Researcher: The target is a plasmid stabilization system protein from Candidatus Jettenia.

Target sequence: MAWTIAFKKDVFKFLDKQDAKVQERIKESLRTLLACLNKGTMPQSEIDIKRLKGKRKGFMRMRIGKIRLLFKIETSLQKVTIYAINGFVAQSRINI

Starting nanobody, numbered sequentially: EVQLLESGGGLVQPGGSLRLSCAASGRTSSIFDMGWFRQAPGKGREFVATISKTGGNTYYGDSVKGRFTISRDNSKNTAYLQMNSLRAEDTAVYYCAAQGLKGITPYDPNAYDYWGQGTQVTVSS

Modeller: All structures and binding outcomes here come from computation rather than measurement.

Researcher: What does Q99Y, written Q99→Y, do alongside G103→Q in CDR3? Q99 hydrogen-bonds to the target's K27 and R31, and G103's backbone to K27.

Modeller: Predicted binding is reduced, and the complex cannot be placed reliably. Either larger side chain might crowd those bonds. The starting design remains the incumbent.

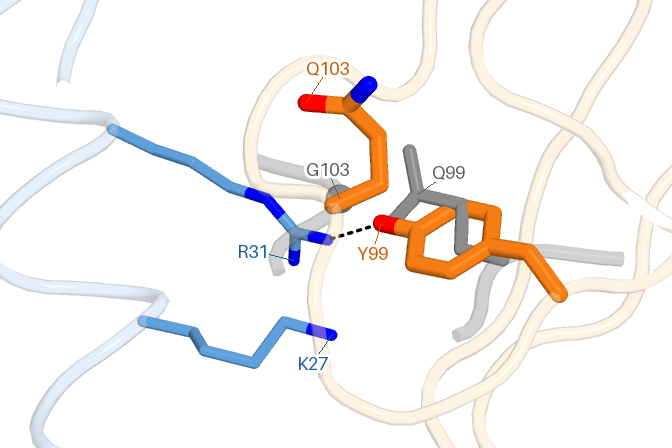
Q99→Y + G103→Q near K27 and R31, with old side chains gray, new ones orange and target residues blue. These views use one predicted model apiece and draw its polar contacts as dashes; some don't hold up in repeat predictions, and the text doesn't count them.

Researcher: And F32→L in CDR1, where phenylalanine rests against the target's Q23?

Modeller: The modelled interaction gets stronger, so the swap stays. Leucine reaches both Q23 and K27, while the binder's K53 gains contact with the target's A20. The smaller side chain probably fits this helix more closely.

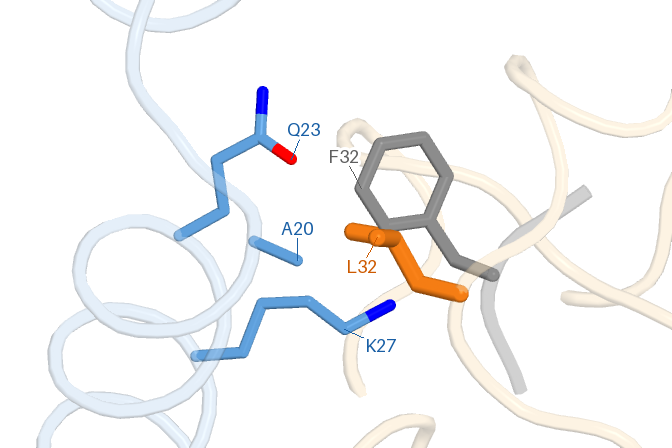
F32→L with target A20, Q23 and K27.

Researcher: How about I104→P in CDR3? Isoleucine contacts the target's I5, F7, L30, R31 and L34, and its backbone bonds to R31.

Modeller: Predicted binding is about unchanged, and the incumbent holds. Of those contacts, proline keeps only I5. Neighbours may compensate: the binder's L101 reaches F7, and G103's backbone bond moves from K27 to R31.

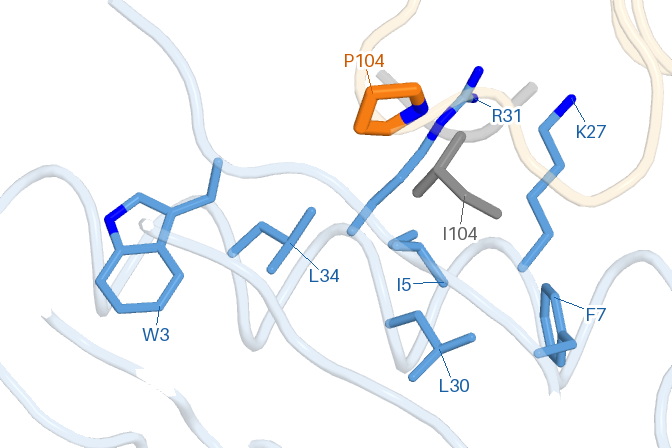
I104→P amid target I5, F7, L30, R31 and L34.

Researcher: In CDR2, S52 hydrogen-bonds to the target's E24, and N57 touches E28. What about S52→R + N57→I?

Modeller: That is expected to reduce affinity, so both are dropped. Arginine forms a salt bridge with E28 but loses the E24 hydrogen bond and approaches the target's positive R31. Isoleucine makes no lasting contact. Either swap could be responsible.

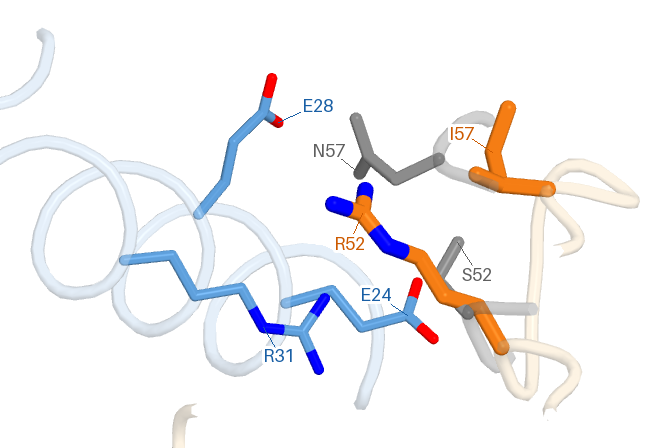
S52→R + N57→I near target E24, E28 and R31.

Researcher: And N57→S alone, at that same E28 contact?

Modeller: Predicted binding is essentially unchanged, so asparagine stays. Serine hydrogen-bonds to E28, apparently an even trade.

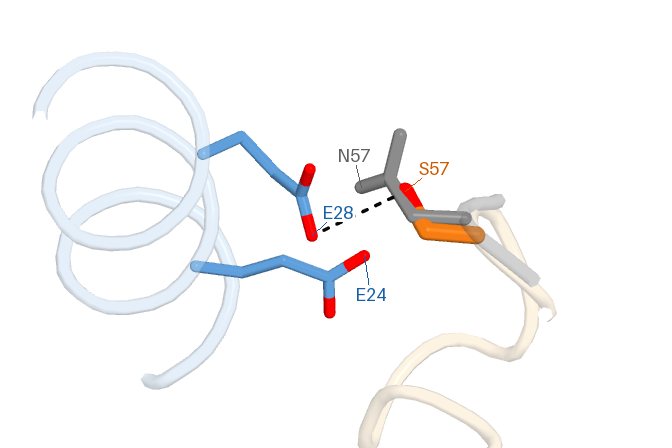
N57→S with target E24 and E28.

Researcher: Take K53→M + N57→F, where the old residues touch the target's A20 and E28, respectively.

Modeller: Predicted binding is improved, making this the incumbent. Methionine covers A20 and K21 and bonds to E24 through its backbone, while phenylalanine lies across E24 and E28. Even charged residues have hydrocarbon stems, and covering these may help, though neither swap earns separate credit.

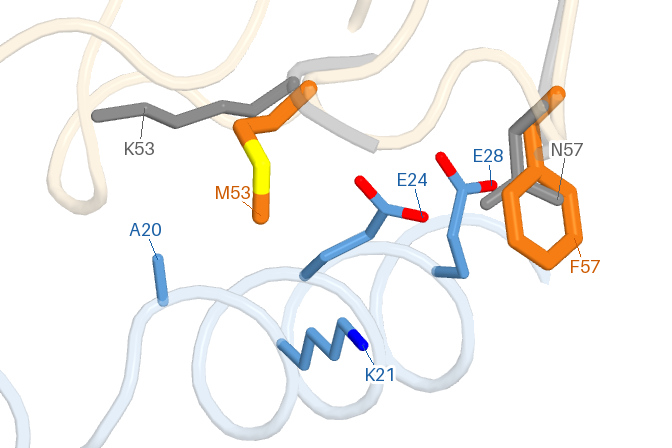
K53→M + N57→F beside target A20, K21, E24 and E28.

Researcher: What of L32→Y + F57→R? Leucine now meets the target's A20, Q23 and K27, and phenylalanine E24 and E28.

Modeller: This is expected to be a much weaker binder and is discarded. No dependable arrangement emerges, so contacts cannot explain the loss.

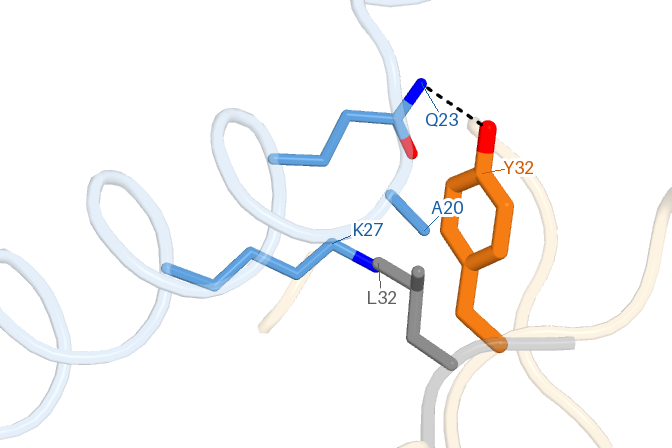
L32→Y with target A20, Q23 and K27.

Researcher: In CDR3, K102 leans on the target's F12, and T105 grazes M1. How does K102→R + T105→D fare?

Modeller: The pair is expected to enhance affinity and is carried forward. Arginine keeps F12, aspartate meets L34, and the binder's L101 and I104 add contacts with Q23 and K27. The whole loop may sit better.

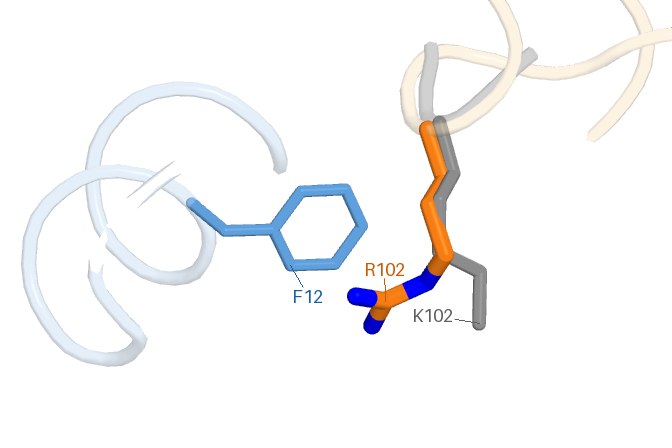
K102→R beside target F12.

Researcher: CDR1's D33 forms salt bridges with the target's K27 and R31, but lies near the negative E28. What happens with D33→Y?

Modeller: Predicted binding is sharply reduced, so aspartate stays. Tyrosine touches K27 and hydrogen-bonds to E28 and R31, yet both salt bridges vanish and CDR2 loses contacts. Charge pairing probably matters more than relieving the repulsion.

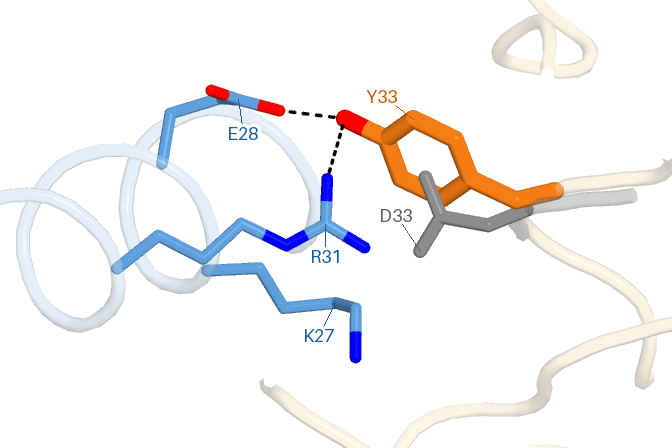
D33→Y with target K27, E28 and R31.

Researcher: And L32→Y + M53→R? Between them, the old residues cover the target's A20, K21, Q23 and K27, with M53's backbone bonded to E24.

Modeller: The modelled interaction gets weaker, and neither is kept. Tyrosine contacts only Q23, adding a hydrogen bond, while arginine retains just the backbone bond. Lost nonpolar coverage is a plausible cause.

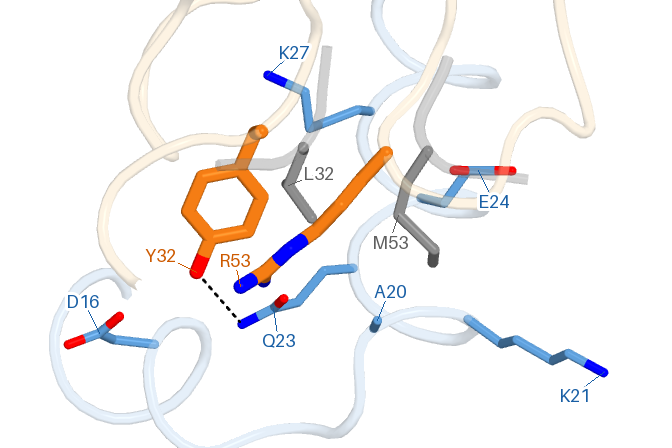
L32→Y + M53→R near target A20, K21, Q23, E24 and K27.

Researcher: Consider F57→K + L101→W + D105→M. F57 covers the target's E24 and E28; L101 touches F12, L15, D16, Q23 and K27; D105 meets L34.

Modeller: Expect a weaker binder, leaving the incumbent in place. Tryptophan adds F7 and I26 but loses D16, methionine adds A35, and lysine keeps only E28. The binder's D33 also loses its K27 salt bridge, which may outweigh the added contacts.

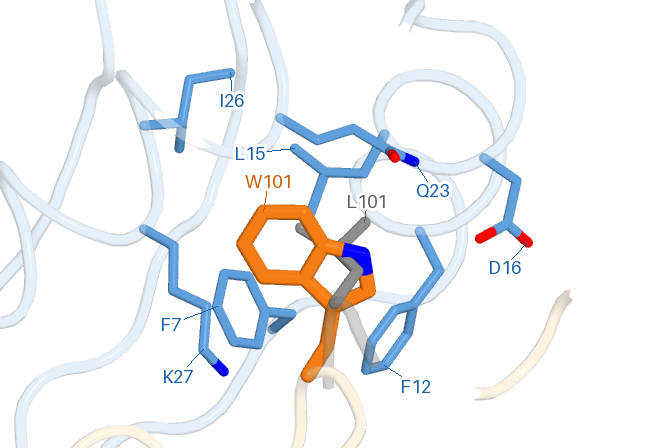
L101→W among target F7, F12, L15, Q23, I26 and K27.

Researcher: What if F57→N + R102→K + D105→T restores three starting residues? The current ones contact the target's E24 and E28, F12, and L34, respectively.

Modeller: Predicted binding is greatly reduced, so the reversal is rejected. Asparagine keeps only E28, lysine still touches F12, and threonine shifts to T4 and I5's backbone. The incumbent's trio seems to matter, though individual shares are unclear.

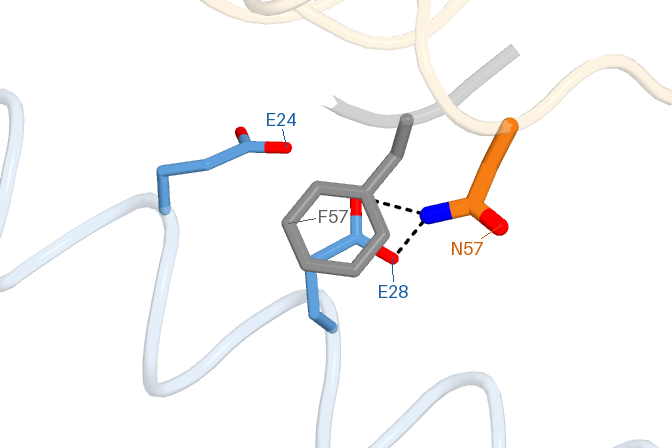
F57→N with target E24 and E28.

Researcher: How about F57→Y + G100→Y? F57 spans the target's E24 and E28, and G100's backbone bonds to K27.

Modeller: This is expected to reduce affinity and is set aside. Those contacts survive, and Y100 adds a hydrogen bond to the target's D16, so the contacts don't explain the decline.

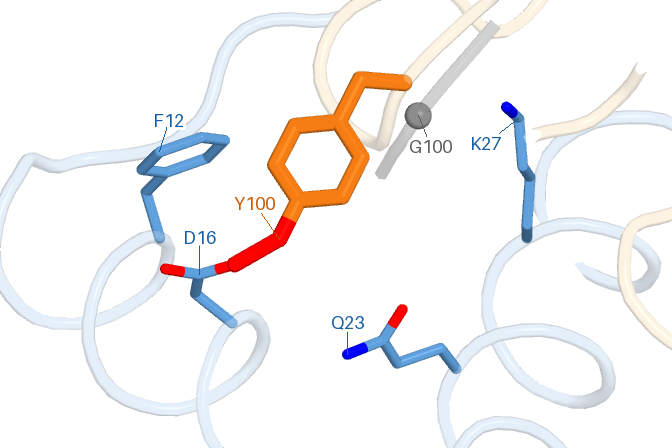
G100→Y near target F12, D16, Q23 and K27.

Researcher: And D33→Y + R102→S + Y107→G? D33 pairs with the target's K27 and R31, R102 touches F12, and Y107 has no stable contact.

Modeller: The modelled interaction gets far weaker, with no trustworthy placement, and the incumbent stands. D33→Y was costly alone, so lost salt bridges probably contribute.

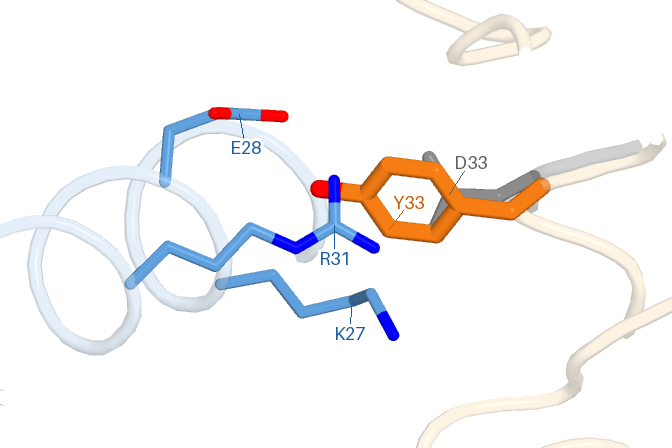
D33→Y, laid onto the earlier design's pose, with target K27, E28 and R31.

Researcher: What comes of S52→R + Q99→E? Serine sits against the target's E24, and glutamine hydrogen-bonds to K27 and R31.

Modeller: Predicted binding is heavily reduced, so both are left behind. Glutamate might seem suited to those positive partners, but the binding geometry is too uncertain to assign blame.

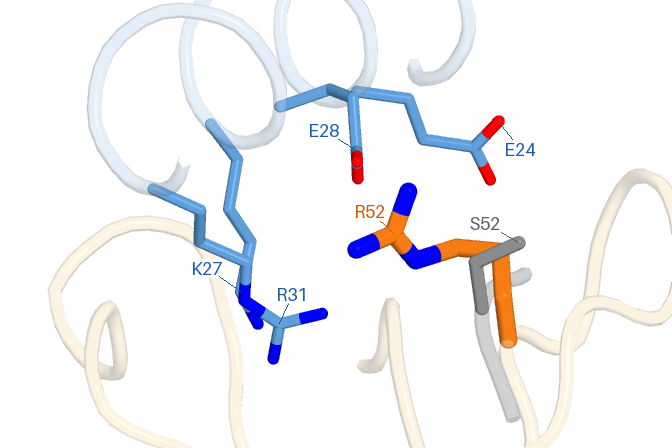
S52→R near target E24, K27, E28 and R31.

Researcher: And I31→S in CDR1 with D108→N + A111→E in CDR3? None of the old residues holds a steady target contact.

Modeller: This is expected to be a stronger binder and becomes the incumbent. Of the three, only E111 brushes the target, at T4. Elsewhere, contacts with A20, K21, Q23 and K27 reshuffle without clearly explaining the gain, which may be indirect.

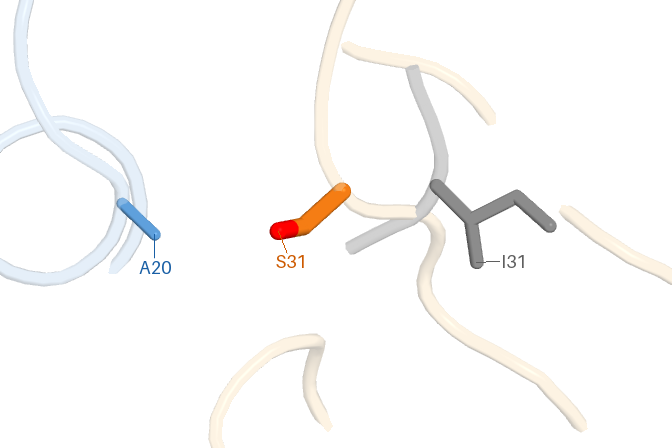
I31→S with target A20.

Researcher: Which design comes out best?

Modeller: That last incumbent, predicted to bind far more strongly than the start, with a confidently modelled interface. It carries I31→S + F32→L + K53→M + N57→F + K102→R + T105→D + D108→N + A111→E.

Final sequence: EVQLLESGGGLVQPGGSLRLSCAASGRTSSSLDMGWFRQAPGKGREFVATISMTGGFTYYGDSVKGRFTISRDNSKNTAYLQMNSLRAEDTAVYYCAAQGLRGIDPYNPNEYDYWGQGTQVTVSS

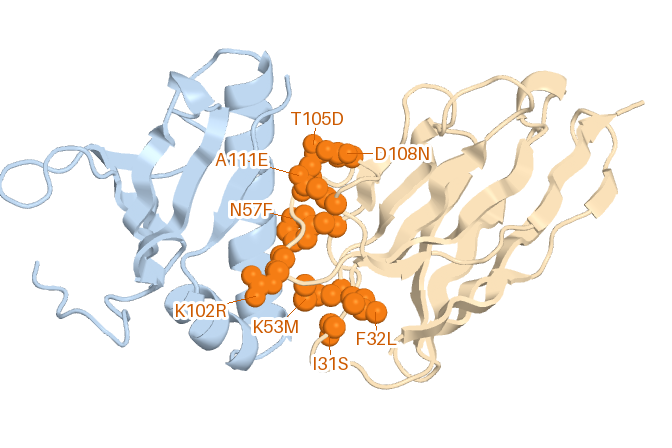
The final complex, target pale blue and binder pale orange, with side chains that differ from the start as orange spheres.

Researcher: So what does this target want from a binder?

Modeller: The predictions favor polar partners for its helical K27 and R31: negative D33, hydrogen-bonding Q99 and backbone bonds from CDR3. Its E24 and E28 suit hydrogen bonds from the binder's S52, T54 and Y59, with nonpolar M53 and F57 covering the helix nearby. At binder position 32, leucine is favored over phenylalanine.

The binder's L101 and I104 cover the nonpolar patch around the target's I5, F7, F12 and L30, although proline is tolerated at 104. R102 and D105 are favored as a pair, against F12 and L34.

The clearest thing to avoid is trading D33 for tyrosine. Tyrosine at 32, positive residues at 52, 53 or 57, replacements for Q99, and bulkier residues at 100, 101 or 103 also accompany weaker predicted binding, but only in rounds with several swaps, so those warnings are less certain.